# Interface mutations in a minibinder against a DUF7352 domain-containing protein

The target was a DUF7352 domain-containing protein from Gammaproteobacteria.

Target sequence: MKTIHKHRLDISSQVQELRLPEDGTVLRVDYVAQEALIYMWVEVDADTVIDTPKETRRFKVFATGSGIPDNARYIGTTLDTLKPEAYHVFELKD

Starting binder sequence: GEEYVSEHEREIGIRYVGQILEYLKRKNSPKADDAESIYEQIELNNYMSLSIARRYFRAAFRLYREEVEENQ

The two are predicted to dock like this:
């Protein structure tokens, strides 16, 4: 049986580390104005939640126009509802 | 349809898994990583189904039991 976990990301430009199951698949990122946070939803196997090894995955939020490392993997883009700005989430492979 | 954990049941689950997490941390157990993951999802999700909640409570109890057995 699969389920969906929810994780918080700050909109800061800092590298952010999350402990995720190795089989976790990122589905979506979205900005939630009420909390001033980006949420990330990850699909996981609920039957093996403590049997699947966890890994540290690193994410960074980039503004439009920012330089992005060539080896970063795109996750998703979400919009700021108060400004004509966007937050672009990438996974860093290092 | 789907049955969901009530707010009261969620509060009990947070306390239950939280106690297991505290125990595992005191023992410096690597199992604390999994217990913390379960704890966070019970806390963050307002709409956890009973079927998922039962799986996660059993998983948390298994972490506790295995740690106790390893320390005997």
């Amino acid at each position: 049986m699969k389920t969906i976990h929810k994780h918080r990301l700050d909109i800061s430009s800092q590298v952010q580390e999350l402990r995720l199951p190795e089989d976790g698949t990122v589905l979506r990122v979205d900005y939630v104005a009420q909390e001033a946070l980006i949420y990330m939803w990850v699909e996981v196997d609920a039957d093996t939640v403590i049997d699947t090894p966890k890994e540290t995955r690193r994410f960074k939020v980039f503004a439009t126009g920012s330089g992005i490392p060539d080896n970063a993997r795109y996750i998703g883009t979400t919009l700021d509802t108060l400004k004509p700005e966007a937050y672009h989430v990438f996974e860093l492979k290092d | 349809g789907e049955e969901y954990v009530s707010e009261h049941e969620r509060e009990i689950g947070i306390r239950y898994v939280g106690q297991i997490l505290e125990y595992l941390k005191r023992k410096n157990s690597p199992k604390a990583d999994d217990a913390e993951s379960i704890y966070e999802q019970i806390e963050l999700n307002n709409y956890m189904s009973l079927s998922i909640a039962r799986r996660y409570f059993r998983a948390a109890f298994r972490l506790y039991r295995e740690e106790v057995e390893e320390n005997q």

Every structure and binding outcome described here came from computation, and none was measured experimentally.

## Helix 3 and the target's Ile50 loop

The L63I mutant ranked far lower than its parent, the starting design. Leu63, on binder helix 3, had rested against Ile50 in a target loop, whereas isoleucine only grazed it. The binder's Arg62 also lost its packing there, and its Arg55 and Tyr56 lost target Ala46, although binder Ile38 and Tyr56 picked up Ile50. Isoleucine is as hydrophobic as leucine but branches next to the backbone, so shape was the likely problem.

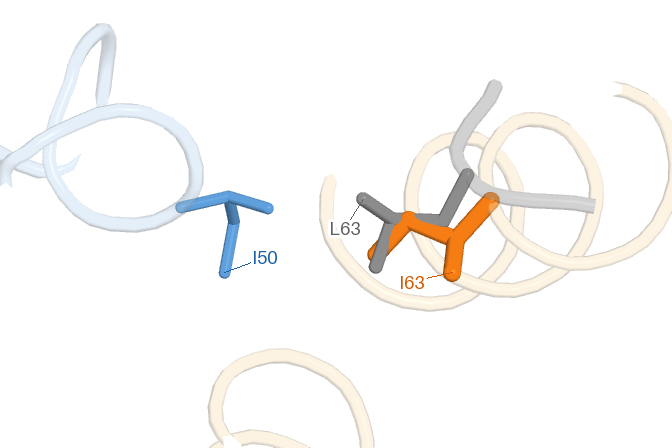
The L63I site beside target Ile50, with the old side chain in gray, the new one in orange and target residues in blue. Only one of the repeated predictions is pictured each time, with dashes for its possible hydrogen bonds; the description keeps to bonds found in a majority of the models.

A59Q, one helical turn away, left the ranking essentially unchanged and was not adopted. The binder's Ala59 had simply touched target Ile50. Glutamine kept that contact and added hydrogen bonds to the backbone of Ala46, Val49 and Ile50, a natural use of an amide beside an exposed loop. Binder Ile38 gained target Val49, but Ile52 lost target Thr3, and Tyr56 lost its packing on target His5 and Ala46. These losses may have offset the new bonds.

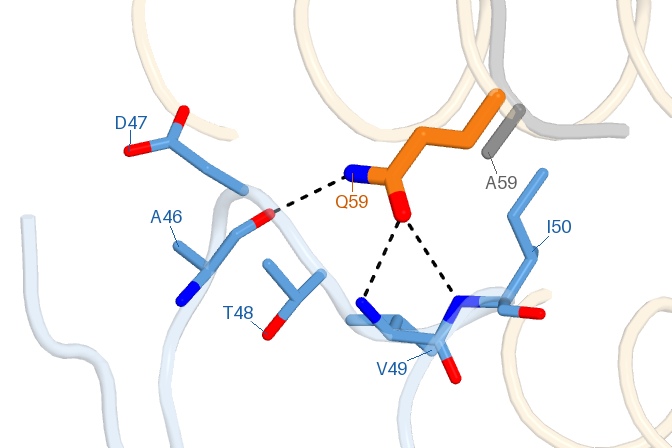
A59Q with the target loop from Ala46 to Ile50.

Methionine at the same position, A59M, was predicted to diminish binding. It spread across target Asp47, Val49 and Ile50, and binder Ile38 also reached Ile50, but Tyr56 again gave up its packing on target His5 and Ala46. Both long side chains thus seemed to disturb Tyr56, and methionine offered no hydrogen bonds in return.

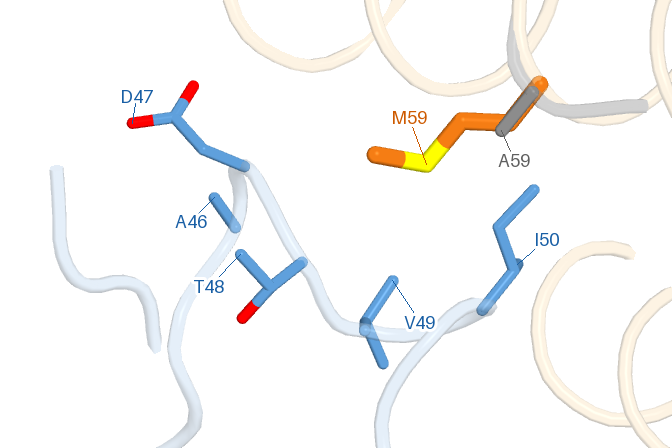
A59M alongside target Ala46, Asp47, Thr48, Val49 and Ile50.

## Helix 2 and the target strands

Q41S ranked far below the parent. Gln41, on binder helix 2, had lain against target His5 and hydrogen-bonded to the backbone of Lys6. With serine, the complex could not be modelled reliably, so no new contacts could be assigned. Serine was probably too short to reach the strand as glutamine had.

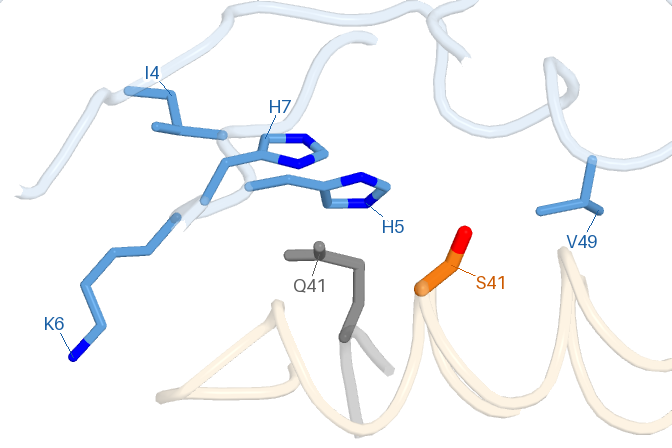
Q41S near target Ile4, His5, Lys6 and His7.

The S37Y mutation also lowered the rank. The binder's Ser37 had made only glancing contact with target His5 and Lys54. Tyrosine hydrogen-bonded to His5 and His7 and pressed against both, as well as Pro21 and Lys54. Elsewhere, binder Ile38 gained target Ile50 and Tyr56 lost target Ala46. The richer contacts did not account for the decline, though the ring may have been awkward to accommodate.

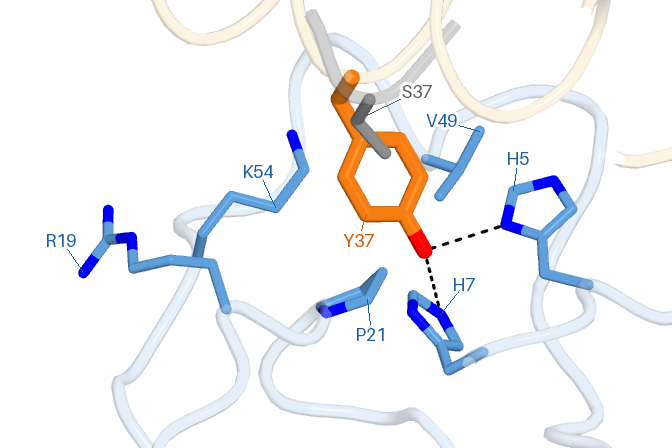
S37Y among target His5, His7, Arg19, Pro21 and Lys54.

Combining D33S with L44V was predicted to diminish binding. At one end of binder helix 2, serine gave up the salt bridge between Asp33 and target Arg19 and found no lasting partner. At the other, valine kept the main-chain hydrogen bond and the packing that Leu44 had made with target Lys6, but no longer reached Arg8. Either loss could have been responsible.

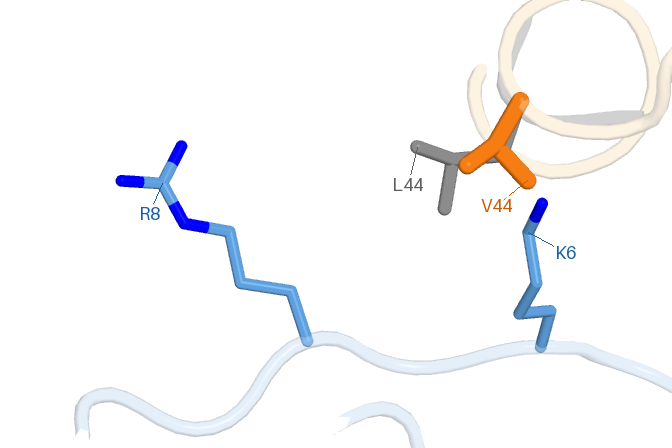
L44V facing target Lys6 and Arg8.

## Helix 3 and the target's N-terminus

The double mutant I52L/V68K ranked lower than the parent. On binder helix 3, Leu52 contacted target Met1 and Thr3 just as Ile52 had, and neither valine nor lysine at position 68 engaged the target consistently. The only contact lost was between binder Arg55 and target Ala46. This left the decline largely unexplained and attributable to neither mutation individually.

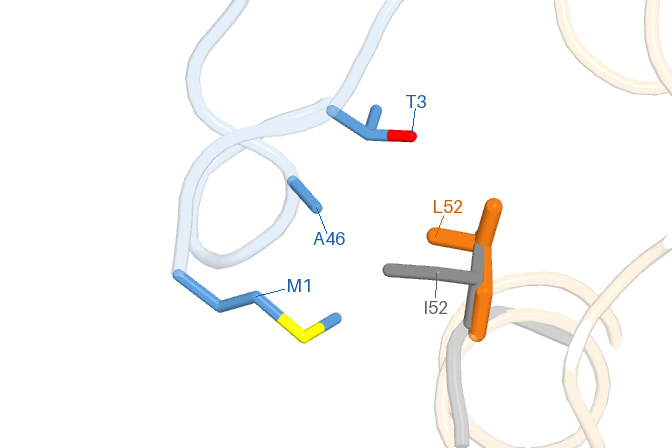
I52L beside target Met1, Thr3 and Ala46.

## Polar and charged contacts of helix 2

D34F was predicted to diminish binding sharply. The binder's Asp34 had both touched target Ile50 and formed a salt bridge with Lys54. Phenylalanine lay along Ile50, Thr52 and Pro53 but had no polar group to replace the bridge. Binder Ile38 gained target Ile50, while Arg62 lost its packing there and Tyr56 lost its packing on target His5 and Ala46. The missing polar contact and the disturbance of helix 3 were both plausible causes.

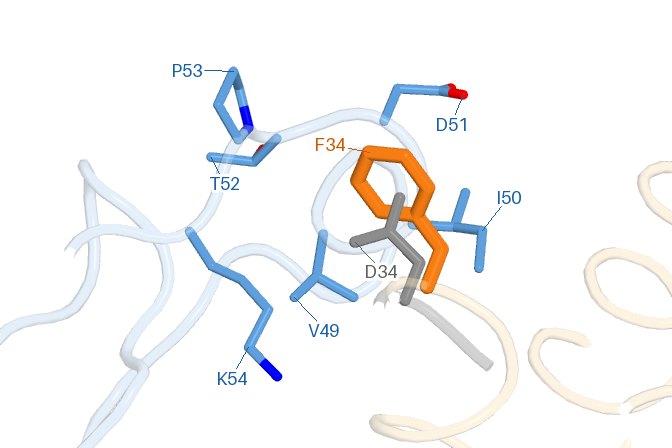
D34F against the target segment from Val49 to Lys54.

Q41N together with L44E gave a lower rank. The binder's Asn41 stayed against target His5 and hydrogen-bonded to it, but lacked glutamine's bond to the Lys6 backbone. Glu44 retained its own main-chain bond and packing with Lys6 and formed salt bridges with Lys6 and Arg8, while binder Ser51 gained target Met1. The new charge pairs, perhaps weakened by exposure to water, apparently did not make up for the shorter amide or the loss of leucine's packing on Arg8.

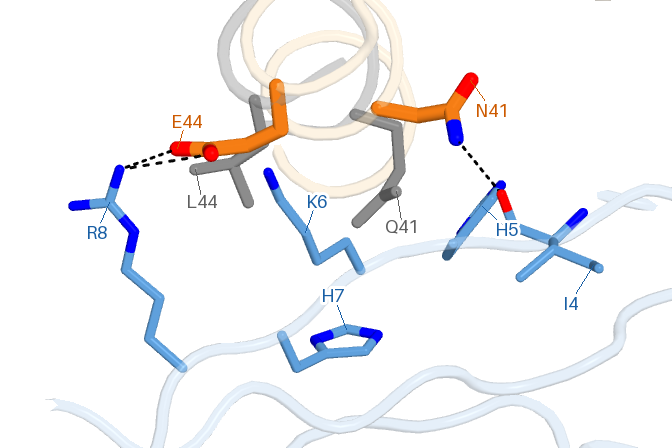
Q41N and L44E along the target strand from Ile4 to Arg8.

A large drop in rank followed the pairing of D33T with L44A. The binder's Thr33 merely brushed target Arg19, with no salt bridge. Ala44 preserved the main-chain hydrogen bond to target Lys6 but packed against neither Lys6 nor Arg8. The steeper fall than with D33S/L44V was consistent with a need for bulk at position 44, although the mutants also differed at position 33.

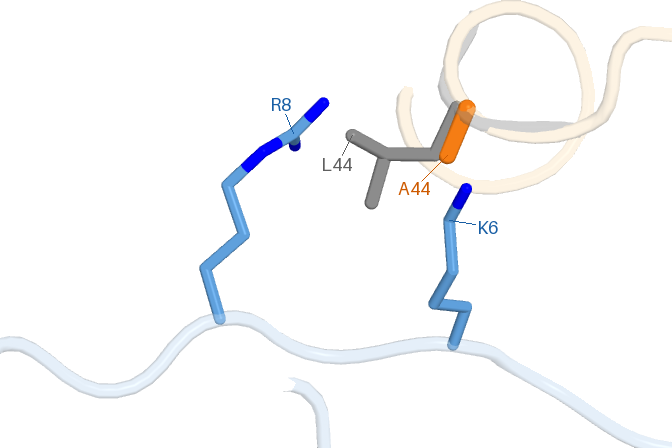
L44A opposite target Lys6 and Arg8.

D33E was predicted to boost binding, and this mutant became the new parent. Glutamate maintained the salt bridge that binder Asp33 had made with target Arg19 and additionally packed against Arg19 and Lys54. Its extra methylene presumably let it lie along these long basic side chains without sacrificing the charge pair.

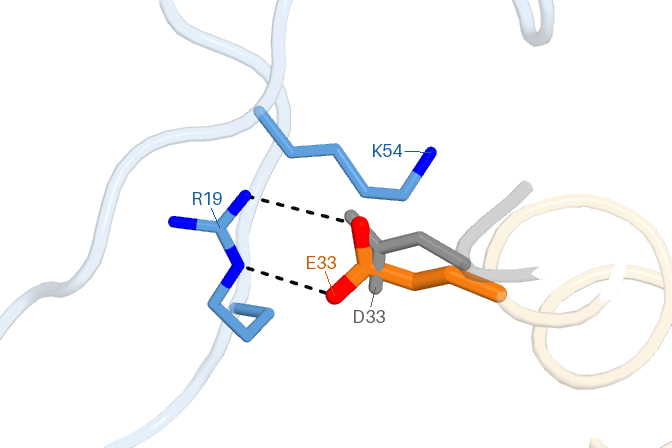
D33E with target Arg19 and Lys54.

Adding Q41E and A59E to the new parent lowered the rank greatly. No dependable binding mode emerged, so the fate of binder Gln41's contacts with target His5 and Lys6, and of Ala59's with Ile50, could not be followed. Glutamate resembles glutamine in size but normally cannot donate a hydrogen bond to a backbone carbonyl. At position 59 it might also have been repelled by target Asp47 and Asp51. The two effects could not be separated.

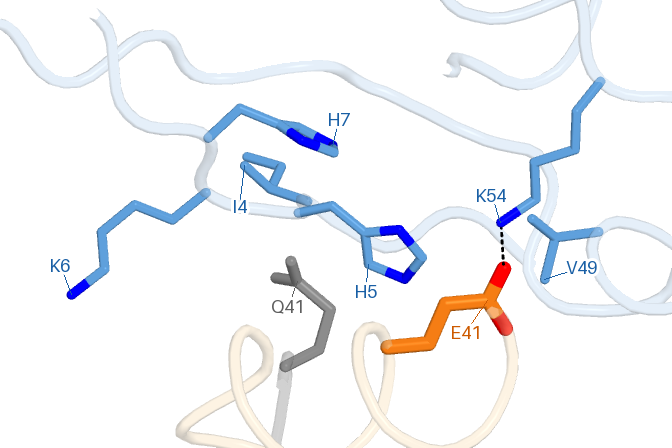
Q41E near target Ile4, His5, Lys6 and His7.

## Contacts around target Asp47 and Arg19

The R55M mutant ranked about level with the parent and was not carried forward. Arg55, on binder helix 3, had packed against target Met1, Ala46 and Asp47 and formed a salt bridge with Asp47. Methionine retained only Met1 and Ala46, and binder Ile38 gained target Val49. The salt bridge therefore appeared dispensable when a long, flexible side chain still covered the nonpolar neighbors.

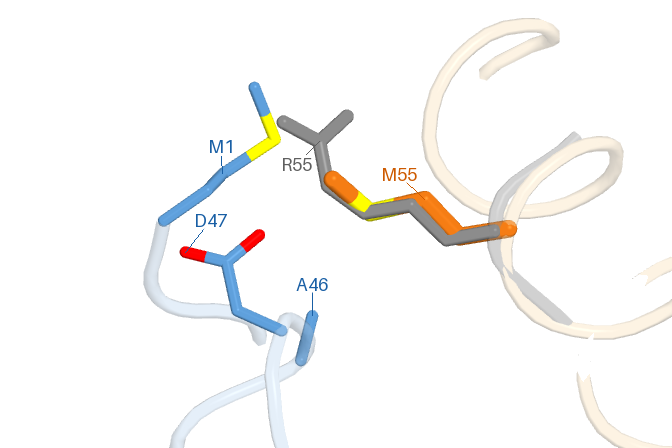
R55M beside target Met1, Ala46 and Asp47.

E33L, by contrast, was predicted to diminish binding severely. The binder's Glu33 had paired with target Arg19 and rested against Lys54, whereas the leucine mutant could not be placed on the target with any certainty. A hydrocarbon side chain was probably a poor match for these positive residues, in keeping with the lower ranks of the double mutants carrying serine or threonine here.

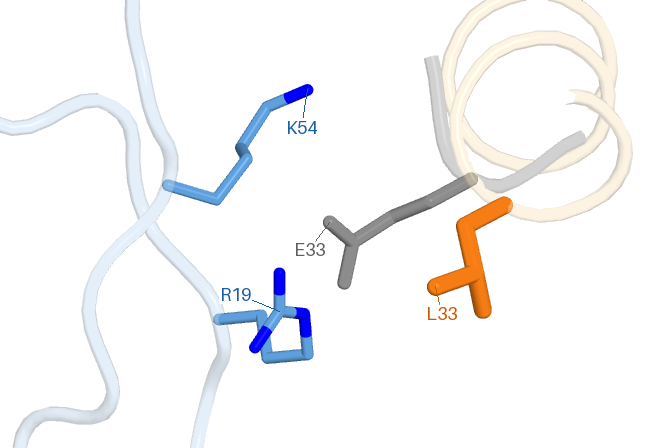
E33L near target Arg19 and Lys54.

## The target segment from Ala46 to Lys54

D34Y combined with A59Q ranked higher, and both mutations passed into the next parent. The binder's Tyr34 gave up aspartate's salt bridge but packed against target Ile50 and Lys54 and hydrogen-bonded to the Thr52 backbone. Gln59 again bonded to the backbone of target Ala46, Val49 and Ile50. Binder Ser37 gained a hydrogen bond to target Lys54, while Tyr56 lost target Ala46 and Val49.

Tyrosine's hydroxyl may have supplied the polar contact that phenylalanine lacked. However, D34Y was never tried alone, and A59Q had been neutral in an earlier parent, so the gain could be assigned only to the pair.

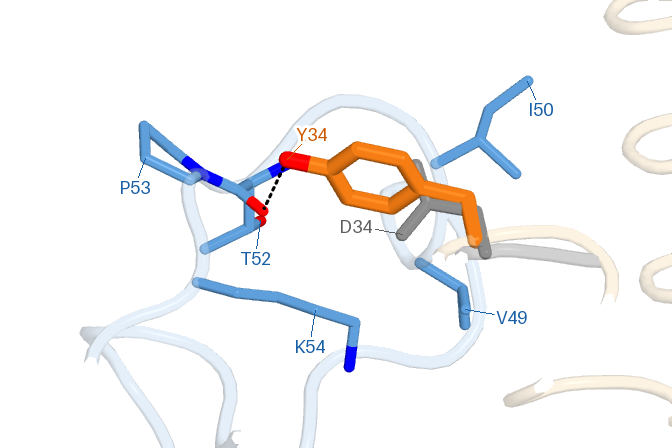
D34Y with target Val49, Ile50, Thr52, Pro53 and Lys54.

S37Q made no appreciable difference to the rank, and serine was retained. The binder's Gln37 preserved the hydrogen bond to target Lys54, added one to His5, and packed against His5 and Val49. Binder Ile38 also reached Val49, but Glu33 lost its packing on target Arg19. As with tyrosine, more contacts from this position brought no predicted benefit.

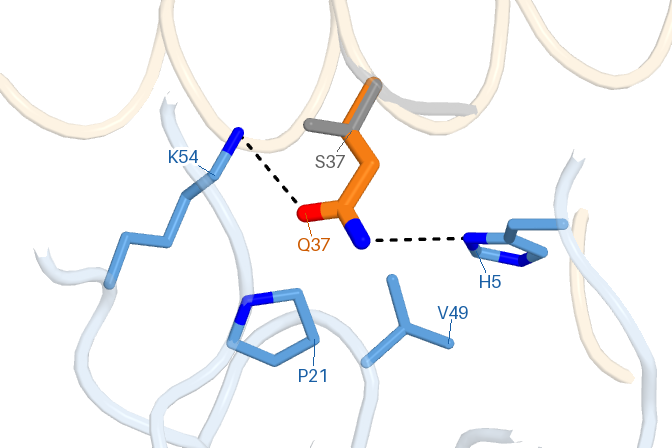
S37Q among target His5, Pro21, Val49 and Lys54.

## The end of helix 2 and the adjoining loop

The Q41D/N45F mutant ranked far lower, and its position on the target was left unresolved. In the parent, binder Gln41 had engaged target His5 and the Lys6 backbone, while Asn45, in the following loop, had only skimmed Ile4 and Lys6. Aspartate lacked both the length and the amide of glutamine, which fitted the other results at position 41, but the bulky phenylalanine could also have contributed.

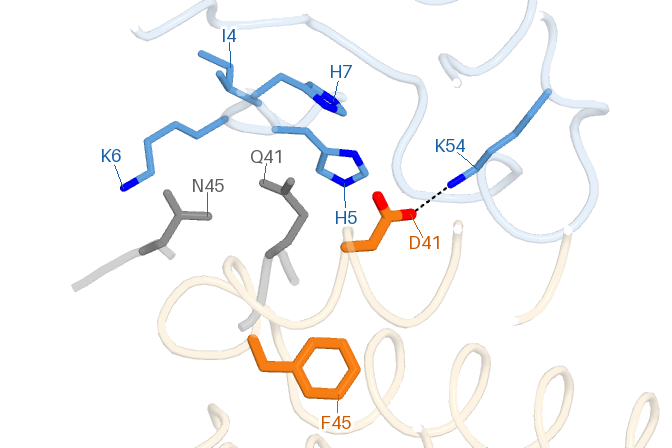
Q41D and N45F near target Ile4, His5, Lys6 and His7.

## Side-chain shape on helix 3

L63V was predicted to diminish binding substantially. Like the binder's Leu63, valine contacted target Ile50, and binder Ile38 gained target Val49, but Tyr34 lost its hydrogen bond to the target's Thr52 backbone. These modest changes did not fully explain so large an effect. Since valine and isoleucine both branch next to the backbone and suit helices less well than leucine, this shared feature may have mattered.

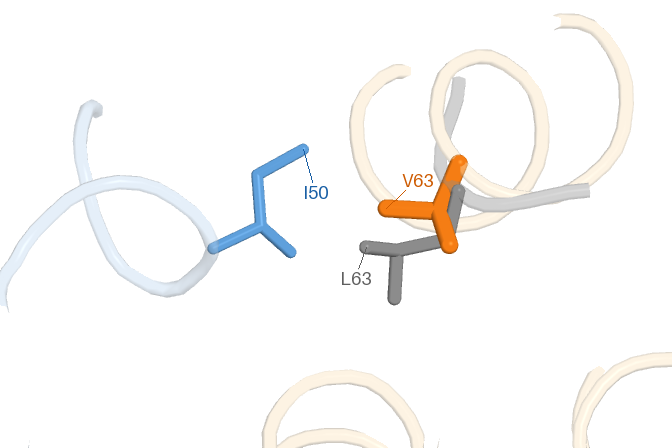
L63V beside target Ile50.

Y34S with R55H ranked far below the parent. The binder's Ser34 still touched target Ile50 but lost the contacts with Lys54 and the Thr52 backbone. His55 exchanged arginine's salt bridge for a hydrogen bond to target Asp47 and no longer covered Met1 or Ala46. Because R55M had tolerated loss of that bridge, reduced packing at either site, or the missing Thr52 bond, seemed a likelier cause.

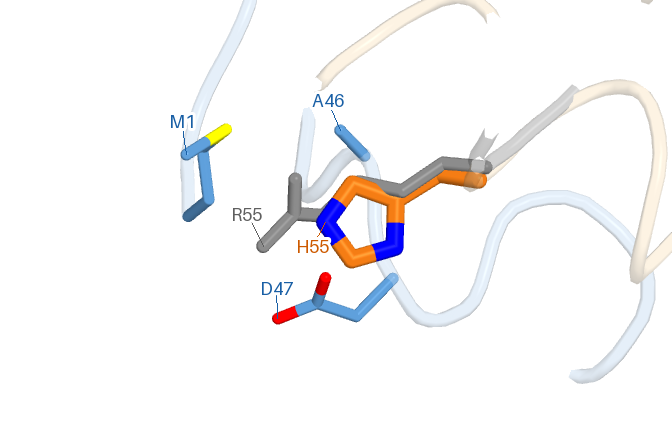
R55H near target Met1, Ala46 and Asp47.

## The resulting design and the target's preferences

The best design carried D33E, D34Y and A59Q. It ranked far higher than the starting design, and its interface was predicted with confidence.

Final binder sequence: GEEYVSEHEREIGIRYVGQILEYLKRKNSPKAEYAESIYEQIELNNYMSLSIARRYFRQAFRLYREEVEENQ

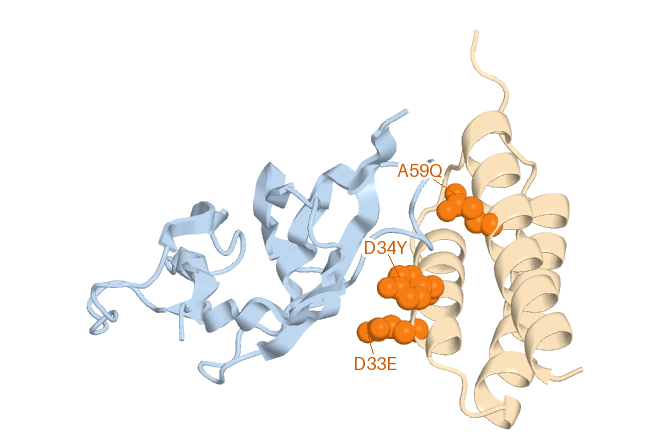
The final complex, with the target in pale blue, the binder in pale orange and the side chains that differ from the start as orange spheres.

On binder helix 2, the predictions favored glutamine at position 41, bonded to the target's Lys6 backbone; every mutant that replaced it ranked lower. Position 33 called for an acid facing target Arg19, preferably glutamate. Leucine at 44, covering target Lys6 and Arg8, was preferred, although its replacements were tried only in pairs. At 34, the favored side chains combined packing on target Ile50 with a polar contact, as tyrosine did in the company of Gln59. Serine sufficed at 37.

On helix 3, the predictions favored leucine at 63 against target Ile50, and a long side chain at 55, either arginine or methionine, over target Met1 and Ala46. Position 59 accepted alanine or a glutamine bonded to the target's loop backbone. Binder Ile52, Tyr56 and Arg62 completed the modelled interface at target Met1, His5 and Ile50/Asp51, respectively.

The predictions argued against shortening or acidifying binder Gln41, removing the charge at 33, and placing isoleucine or valine at 63. They also disfavored phenylalanine at 34, tyrosine at 37 and methionine at 59, each of which touched more of the target yet ranked lower.